Scientist: Let me put both chains down before anything else. The target is an acetoacetyl-CoA synthetase / long-chain-fatty-acid–CoA ligase from Micrococcus, possibly just one domain of it.
Target sequence: MRPEAVGELAHLRGGLNVYPREIEEVLYEHPAVAEAAVVGVPHPELGQDVAAHVVLAPGAHATEDELIQHVKSQVAPYKYPRTVSVRDGLPKTATGKILKRGLTPAE
The binder is an 88-residue minibinder.
Starting binder sequence: QRYALSPEQQREAERLIRETQELLEIAKGYGDLYAKYGRLFEIFIPVFRALAEMPASERERTQALFRRIARNARRLMRRFRRDLRAAQ

Structure prediction before any mutation:
């Protein structure tokens, strides 16, 4: 199994596939979202879960719960993240791409 | 020049704000439509205003963000109009 493929499947909630890109695309449709990154996180009961990190667009006002409910309304119930963190910025590579490793918990 | 958005994008932002305001007012007369679309329309308006005021130093990022948000707004407006027709 390739590390990248495991990373894509790192969002297996109770054995069900959740792909970060699917959730990120839904978040990007919300008018308040400037940037979004979805990462896998360890979960004591599910093995893995998903967490979303969002930077709000200029002029936008939205709560973390509002963003959670937005995703919940657009995807199957097992897919939506239970946590969305609104941040001032996301970690970036030298070329300006979002660096998900900076958001992933160690191990 | 002084602003990140091009003159064409400035005009588009103005049209999107006006159209969103019009649809929002219509939505207020239909409870289910307001519940589904109203909050999103309320968010789009200040976002478009803020993007139109972003400085030229933020040009590349602001223009890309505007293109995506405008596309999503137009999609949402189409969906709203479809649902409005079904509710009439």
């Amino acid at each position: 199994m390739r590390p990248e493929a495991v990373g894509e499947l790192a969002h297996l909630r109770g054995g069900l596939n959740v792909y970060p890109r699917e959730i990120e695309e839904v978040l990007y449709e919300h008018p308040a979202v400037a940037e979004a990154a979805v990462v896998g996180v360890p979960h004591p009961e599910l093995g893995q879960d998903v967490a979303a990190h969002v930077v709000l667009a200029p002029g936008a006002h939205a709560t973390e719960d509002e963003l959670i409910q937005h995703v919940k309304s657009q995807v199957a119930p097992y897919k939506y993240p239970r946590t969305v963190s609104v941040r001032d910025g996301l970690p970036k590579t030298a070329t300006g791409k979002i660096l998900k490793r900076g958001l992933t918990p160690a191990e | 020049q002084r602003y990140a958005l091009s003159p064409e994008q400035q005009r588009e932002a103005e049209r999107l704000i006006r159209e969103t305001q019009e649809l929002l007012e219509i939505a207020k007369g239909y409870g289910d439509l307001y519940a589904k679309y109203g909050r999103l329309f309320e968010i789009f308006i200040p976002v478009f205003r803020a993007l139109a005021e972003m400085p030229a130093s933020e040009r590349e990022r602001t223009q890309a963000l505007f293109r995506r948000i405008a596309r999503n707004a137009r999609r949402l407006m189409r969906r709203f109009r479809r649902d409005l027709r079904a509710a009439q």
Where does it sit?

Colleague: On a surface built largely from target loops, His30 to Val33 and Ala57 to Ala62, with helix residues Tyr28, Glu29, Glu66 and His70 and strand residues Ala34 and Glu35 around them. The binder uses two helices. On helix 2, Arg39 pairs with target Glu66 and hydrogen-bonds to the backbone of His61, while Leu40, Ile43, Phe44, Val47, Ala50 and Leu51 cover target prolines and alanines. On helix 3, Leu65 meets Ala34, and Arg68 and Asn72 hydrogen-bond to target backbone. All of this is computed, structures and binding effects alike; nothing here has been measured.

Scientist: Before I put p.Phe44Ile with p.Arg68Ile on the order sheet, tell me: does the pair hurt binding to the target?

Colleague: Yes, predicted binding suffers badly, so the starting design stays the running best. Phe44 packs on target Pro31, and the Arg68 side chain hydrogen-bonds to the backbone of Tyr28, Val33 and Ala34. The model can't place this variant reliably, so its new contacts are unknown. One likely factor is that isoleucine at 68 has no polar group to make those bonds.

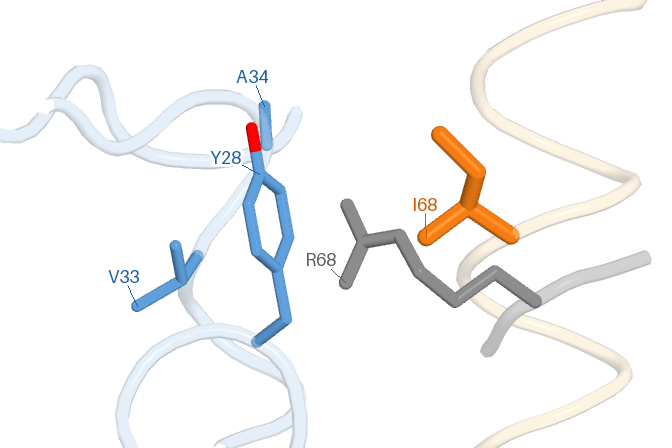
Close-up of p.Arg68Ile with target Tyr28, Val33 and Ala34; the old side chain is gray, the new one orange and the target's residues blue. Only one of the repeated predictions is pictured each time, with dashes for its possible hydrogen bonds; some don't hold up in repeat predictions, and the text doesn't count them.

Scientist: Any binding benefit from p.Leu40Val on helix 2 plus p.Arg75Tyr on helix 3?

Colleague: None. The pair is a serious liability in the predictions, and it is dropped. Leu40 packs on target His30 and Pro31; Arg75 only grazes Glu29. Again there is no trustworthy pose to compare. Valine is smaller than leucine, which may cost some cover over Pro31, but the two substitutions can't be separated.

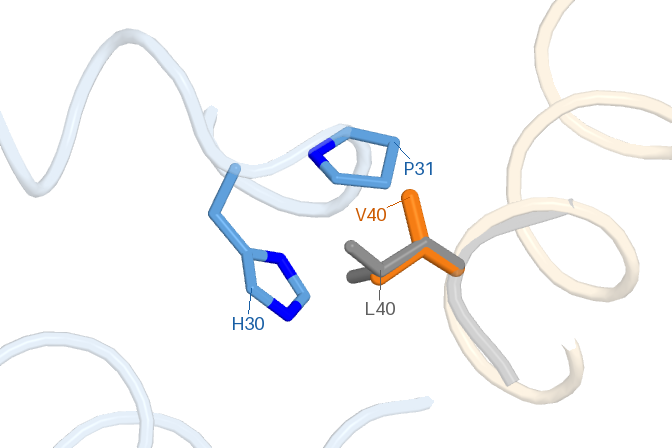
Close-up of p.Leu40Val, laid onto the earlier design's pose, with target His30 and Pro31.

Scientist: True or false: p.Ala64Arg with p.Leu76Met, both on helix 3, makes the binder a weaker binder of the target.

Colleague: False; it is predicted to become a much stronger one. Both substitutions carry forward into the running best. Oddly, neither position has a steady target contact before or after, so the interface doesn't explain the gain, nor does it show which substitution matters.

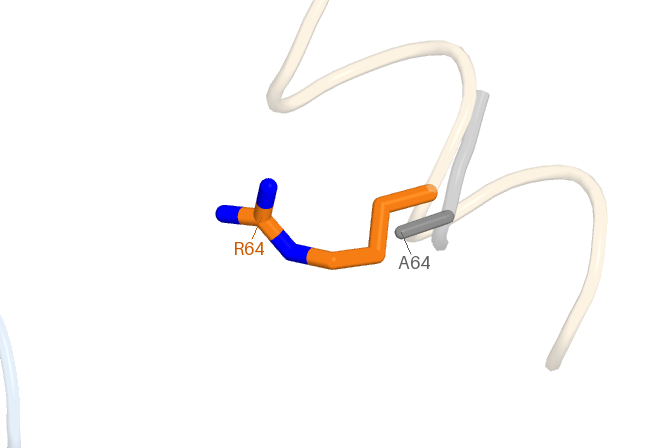
Close-up of p.Ala64Arg, with no target residue close enough to be drawn.

Scientist: Which direction does binding move with p.Ile43Val and p.Asn72Thr?

Colleague: Sharply downward, by prediction, so the running best is unchanged. Ile43 on helix 2 packs on target Pro31 and Ala32, and the Asn72 side chain on helix 3 hydrogen-bonds to the backbone of Tyr28. The variant's pose is too uncertain to say what survives. Both new side chains are smaller, so reduced reach is a plausible reason.

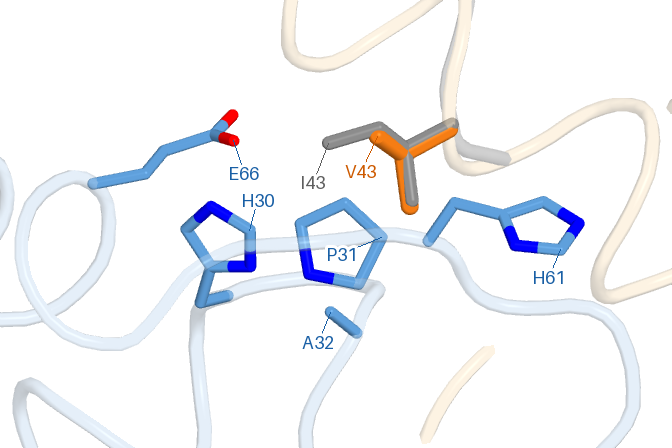
Close-up of p.Ile43Val, laid onto the earlier design's pose, with target His30, Pro31, Ala32, His61 and Glu66.

Scientist: Is the variant with p.Tyr34Asp and p.Arg68His an improvement over the running best for binding the target?

Colleague: Yes, a clear predicted improvement, and both substitutions are kept. Position 34, on helix 2, has no steady target contact either way. At 68, histidine still packs on target Tyr28 and hydrogen-bonds to its backbone, but the arginine's bonds to the backbone of Val33 and Ala34 are gone. Fewer bonds don't explain a gain, and the credit can't be divided.

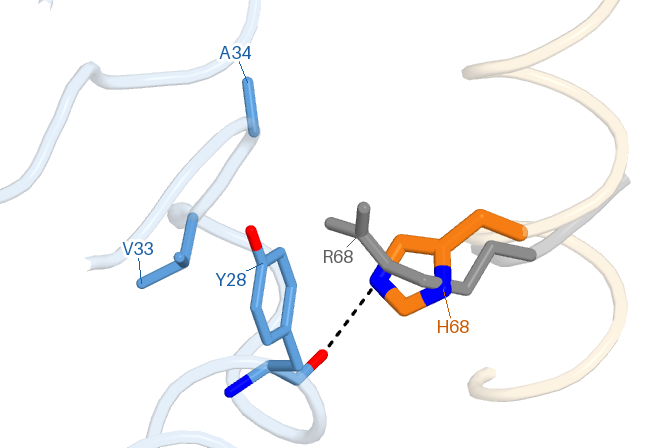
Close-up of p.Arg68His with target Tyr28, Val33 and Ala34.

Scientist: Tell me if p.Arg39Met together with p.Ile43Gln compromises binding.

Colleague: Yes, the predicted loss is large, and the running best stands. Arg39 gives up both its salt bridge with target Glu66 and its hydrogen bond to the His61 backbone; Met39 replaces them with nothing steady. Gln43 keeps Pro31 but loses Ala32, and His68 loses its bond to the Tyr28 backbone. Methionine carries no charge to answer Glu66, which probably contributes.

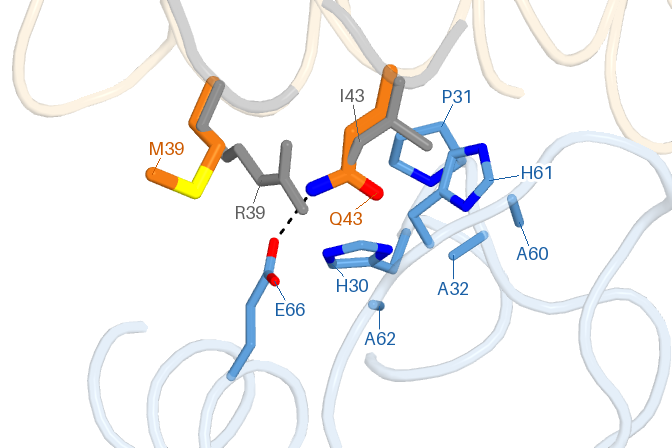
Close-up of p.Ile43Gln and p.Arg39Met with target His30, Pro31, Ala32, Ala60, His61, Ala62 and Glu66.

Scientist: Before p.Ile43Phe and p.His68Phe go on the order sheet: do they hurt binding?

Colleague: Yes, heavily, according to the predictions; neither is kept. Ile43 sits against target Pro31 and Ala32, and His68 holds Tyr28 by packing and a backbone hydrogen bond. The model loses confidence in the pose, so the replacements can't be read. Phenylalanine's side chain can't make the hydrogen bond that His68 does, a likely part of the cost.

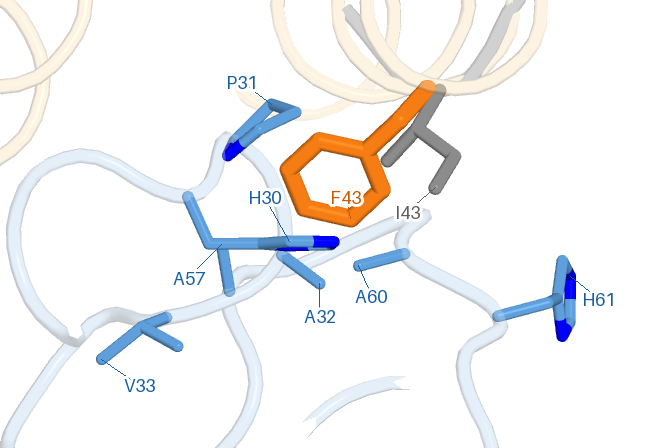
Close-up of p.Ile43Phe, laid onto the earlier design's pose, with target His30, Pro31, Ala32, Val33, Ala57, Ala60 and His61.

Scientist: Any benefit from p.Leu40Ile and p.His68Arg, the second restoring the starting residue?

Colleague: No, a strong predicted setback, so Leu40 and His68 stay. Ile40 still packs on target His30 and Pro31. Arg68 even regains its hydrogen bonds to the backbone of Val33 and Ala34 while keeping Tyr28. The contacts look as good or better, so they don't explain the drop.

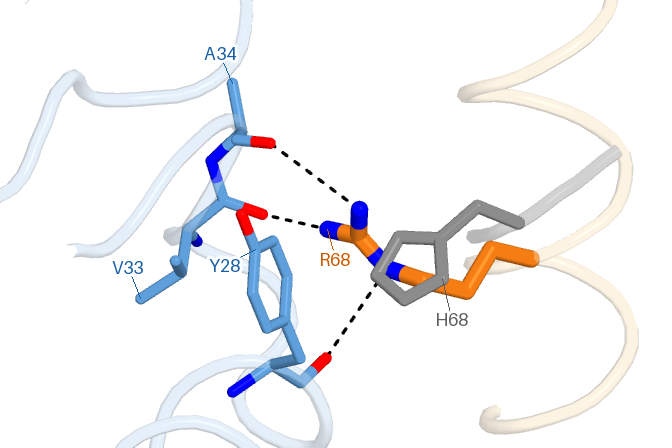
Close-up of p.His68Arg with target Tyr28, Val33 and Ala34.

Scientist: True or false: p.Arg39Leu with p.Arg79Tyr makes a weaker binder.

Colleague: True, and much weaker as modelled; the running best holds. Arg39 bridges to target Glu66 and bonds to the His61 backbone, while Arg79, on helix 3, just brushes Glu29. No dependable pose emerges for the variant. Both substitutions remove positive charge near target glutamates, which is a reasonable suspect.

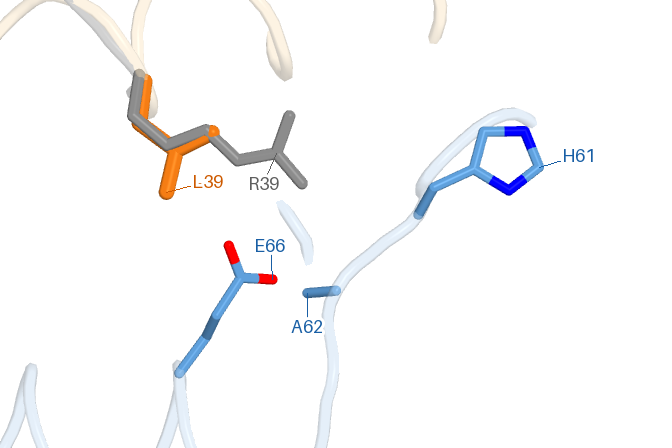
Close-up of p.Arg39Leu, laid onto the earlier design's pose, with target His61, Ala62 and Glu66.

Scientist: And which way does binding go with p.Val47Asn and p.Leu65Tyr?

Colleague: Down, by a wide predicted margin, so both are left out. Val47 on helix 2 packs on target Ala57 and Ala60; Leu65 on helix 3 packs on Ala34. The new pose can't be trusted. Polar asparagine is probably a poor match for that alanine patch, though the tyrosine came along too.

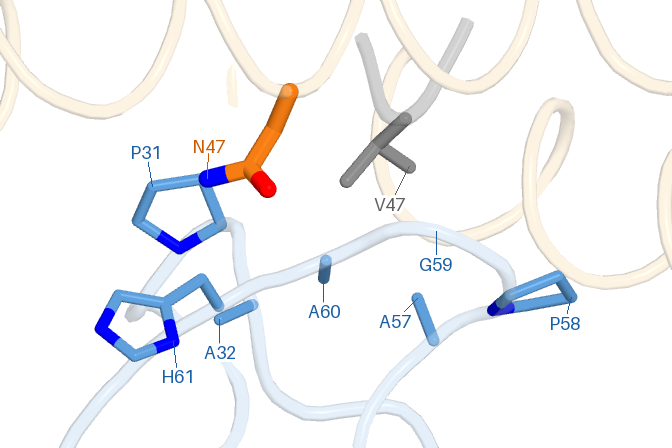
Close-up of p.Val47Asn with target Pro31, Ala32, Ala57, Pro58, Gly59, Ala60 and His61.

Scientist: Does p.Phe44Ile, this time with p.Asn72Tyr, improve on the running best?

Colleague: No, it's a predicted step backward, plain rather than drastic, and it isn't adopted. Ile44 still packs on target Pro31. Tyr72 packs there too, but Asn72's hydrogen bond to the Tyr28 backbone is lost. Leu40 also loses His30, and His68 no longer packs on Tyr28. Losing that polar anchor at 72 may be part of it.

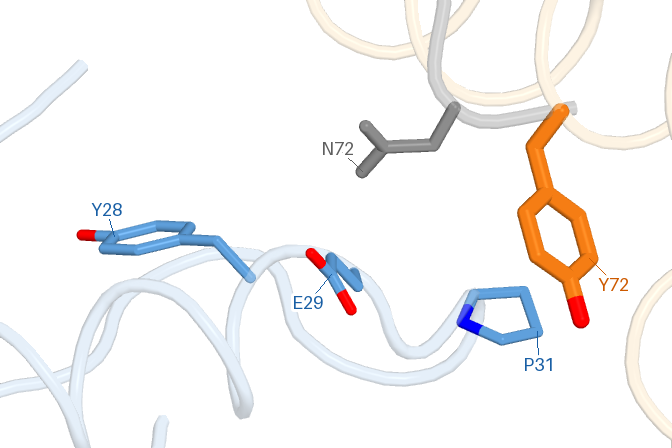
Close-up of p.Asn72Tyr with target Tyr28, Glu29 and Pro31.

Scientist: Do p.Ile43Ala and p.Arg79Tyr compromise binding?

Colleague: Yes, severely in the predictions, and the running best is untouched. Ala43 keeps target Pro31 but loses Ala32, Tyr79 has no steady contact, and Arg39 drops its hydrogen bond to the His61 backbone. Alanine is simply smaller than isoleucine, so it probably fills less of the space there.

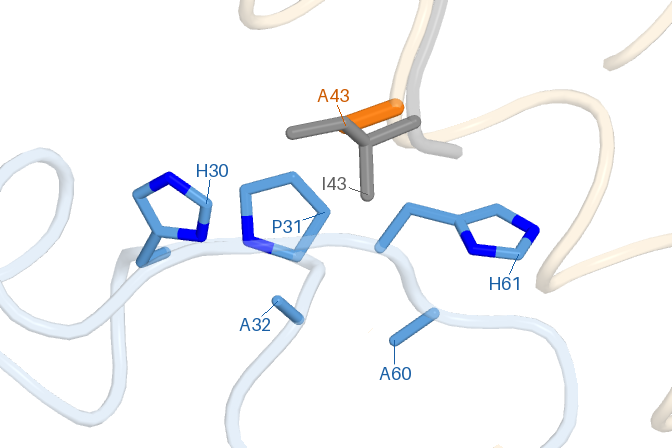
Close-up of p.Ile43Ala with target His30, Pro31, Ala32, Ala60 and His61.

Scientist: Next for the order sheet, p.Pro46Leu and p.Ala50Met on helix 2. Harmful?

Colleague: Yes, very, by prediction; both are rejected. Pro46 lies at the edge of target Pro58 and Gly59, and Leu46 touches only Gly59, lightly. Met50 keeps Ala50's packing on Pro58 and adds Gly59. That extra contact doesn't account for the loss, though crowding by two larger side chains is possible.

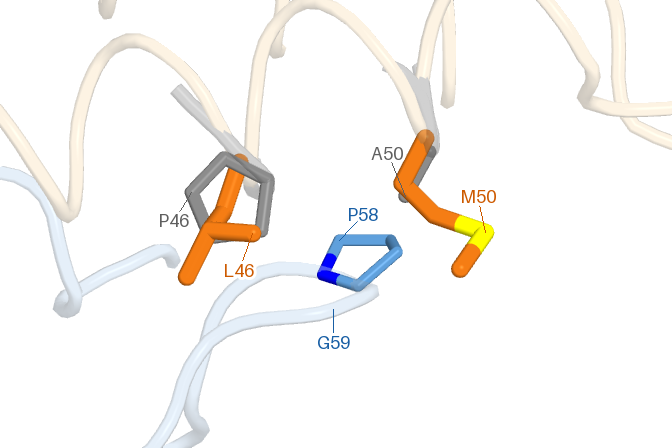
Close-up of p.Ala50Met and p.Pro46Leu with target Pro58 and Gly59.

Scientist: Any benefit from p.Leu40Lys with p.Ile69Ala?

Colleague: Yes, a clear predicted benefit, and both join the running best. Lys40 keeps target Pro31, gives up His30, and gains packing and a hydrogen bond with His70. Ala69, on helix 3, loses Ile69's faint touch on Pro31 and Ala57. Elsewhere Arg39 now also packs on Glu66, while Met54 loosens from Pro58. The new polar contact with His70 may help, but the pair isn't separated.

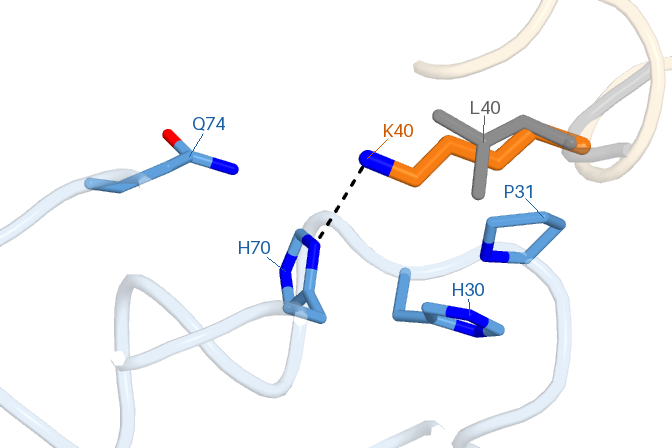
Close-up of p.Leu40Lys with target His30, Pro31, His70 and Gln74.

Scientist: True or false: p.Pro46Ser with p.Leu65Tyr weakens the binder.

Colleague: False; predicted binding barely shifts, and the running best stays as it is. Ser46 hydrogen-bonds to the backbone of target Gly59. Tyr65 keeps Leu65's packing on Ala34 and Pro58 and adds packing and a hydrogen bond with Glu35. Ile43 also reaches Ala60, and Met54 packs on Pro58. Against that, binder Arg61 loses its salt bridge with Glu35, which may cancel the gains.

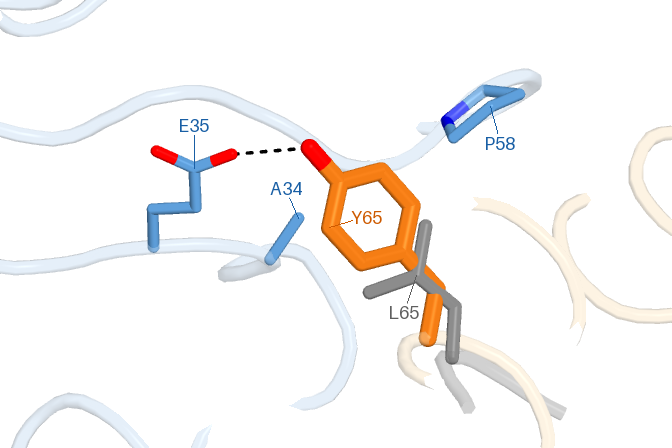
Close-up of p.Leu65Tyr with target Ala34, Glu35 and Pro58.

Scientist: Which direction for p.Arg39Ile and p.Leu51Ala?

Colleague: Steeply downward, as computed, so neither is kept. Arg39 holds target Glu66 and the His61 backbone; Leu51, farther along helix 2, packs on Pro58. The variant has no reliable pose. Isoleucine can't pair with Glu66's charge, a likely contributor, though trimming Leu51 could matter as well.

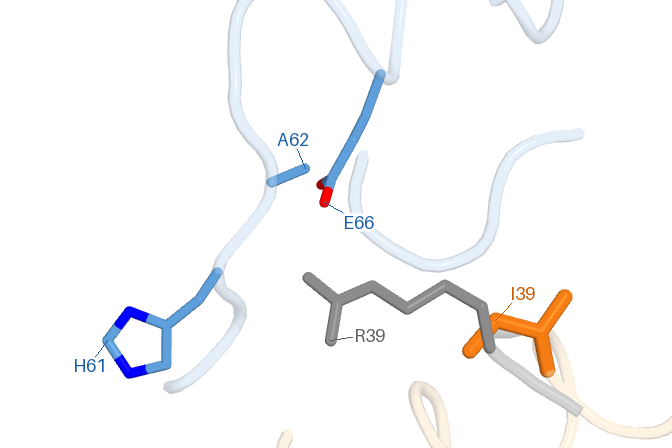
Close-up of p.Arg39Ile with target His61, Ala62 and Glu66.

Scientist: Is p.Tyr3Pro with p.Lys40Ile better than the running best?

Colleague: No, it's predicted to be worse, and Lys40 stays. Position 3, in a loop, has no steady target contact with either residue. Ile40 keeps target Pro31 but loses both the packing and the hydrogen bond with His70; Met54 regains Pro58. Isoleucine's lack of a polar group fits the result, although p.Tyr3Pro isn't ruled out.

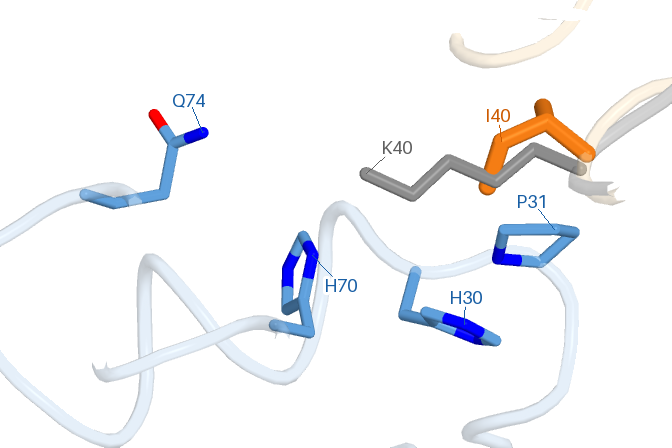
Close-up of p.Lys40Ile with target His30, Pro31, His70 and Gln74.

Scientist: And do p.Pro46Ala and p.Met54Ala compromise binding?

Colleague: No, predicted binding is essentially intact, but with no gain they aren't carried forward. Ala46 keeps the same light touch on target Pro58 and Gly59. Met54, in a loop, barely reached Pro58, and Ala54 doesn't. Ile43 picks up Ala60. Little contact was at stake, which fits a flat result.

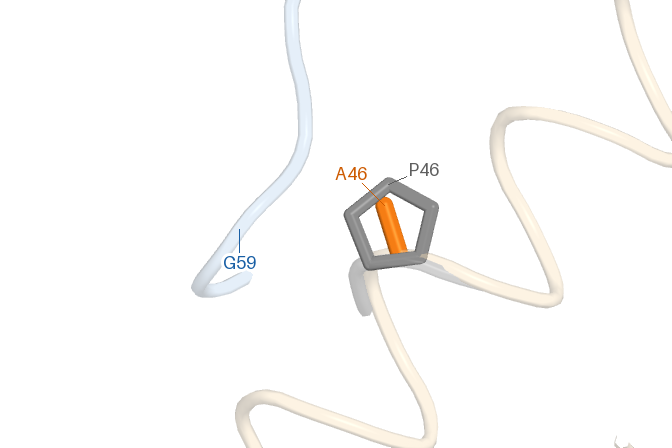
Close-up of p.Pro46Ala with target Gly59.

Scientist: So which design finishes as the overall best?

Colleague: The one carrying p.Tyr34Asp, p.Leu40Lys, p.Ala64Arg, p.Arg68His, p.Ile69Ala and p.Leu76Met. It is predicted to bind far better than the starting design, with a confidently modelled interface.
Final binder sequence: QRYALSPEQQREAERLIRETQELLEIAKGYGDLDAKYGRKFEIFIPVFRALAEMPASERERTQRLFRHAARNARRMMRRFRRDLRAAQ

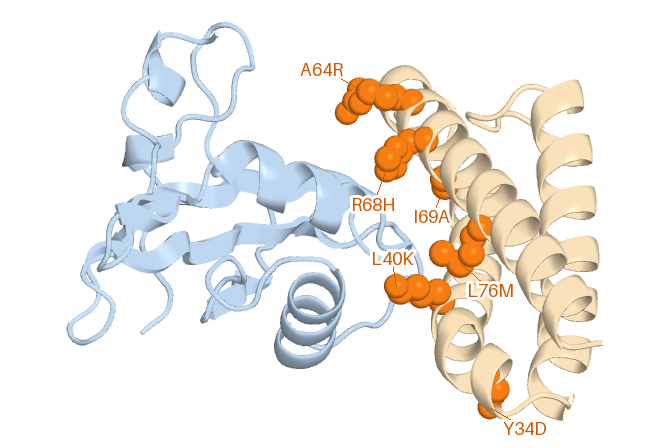
The whole final complex, with the target pale blue, the binder pale orange and the side chains that differ from the start shown as orange spheres.

Scientist: What does this target want from a binder, then?

Colleague: The predictions favor a positive charge at 39, facing target Glu66: methionine, leucine and isoleucine all go with large losses, though always beside a second substitution. At 43 they favor isoleucine against Pro31 and Ala32; valine, alanine, glutamine and phenylalanine all accompany large losses, again in pairs. Position 40 seems to suit lysine, which reaches His70 while still covering Pro31.

On helix 3, keep side chains that can hydrogen-bond to the Tyr28 backbone: histidine at 68 and asparagine at 72. Hydrogen bonds alone aren't the whole story, since arginine at 68 makes more of them and still accompanies worse results. Keep Phe44 on Pro31, Val47 on the Ala57 and Ala60 patch, and Ala50 and Leu51 on Pro58; changes there came only in losing pairs, so the evidence is suggestive.

Position 65 tolerates leucine or tyrosine in the later background, and 46 and 54 look forgiving of small residues. Avoid stripping charge near the glutamates or putting polar groups against the alanines. And leave room for surprises: the large gain with Arg64 and Met76 comes from positions that never steadily touch the target.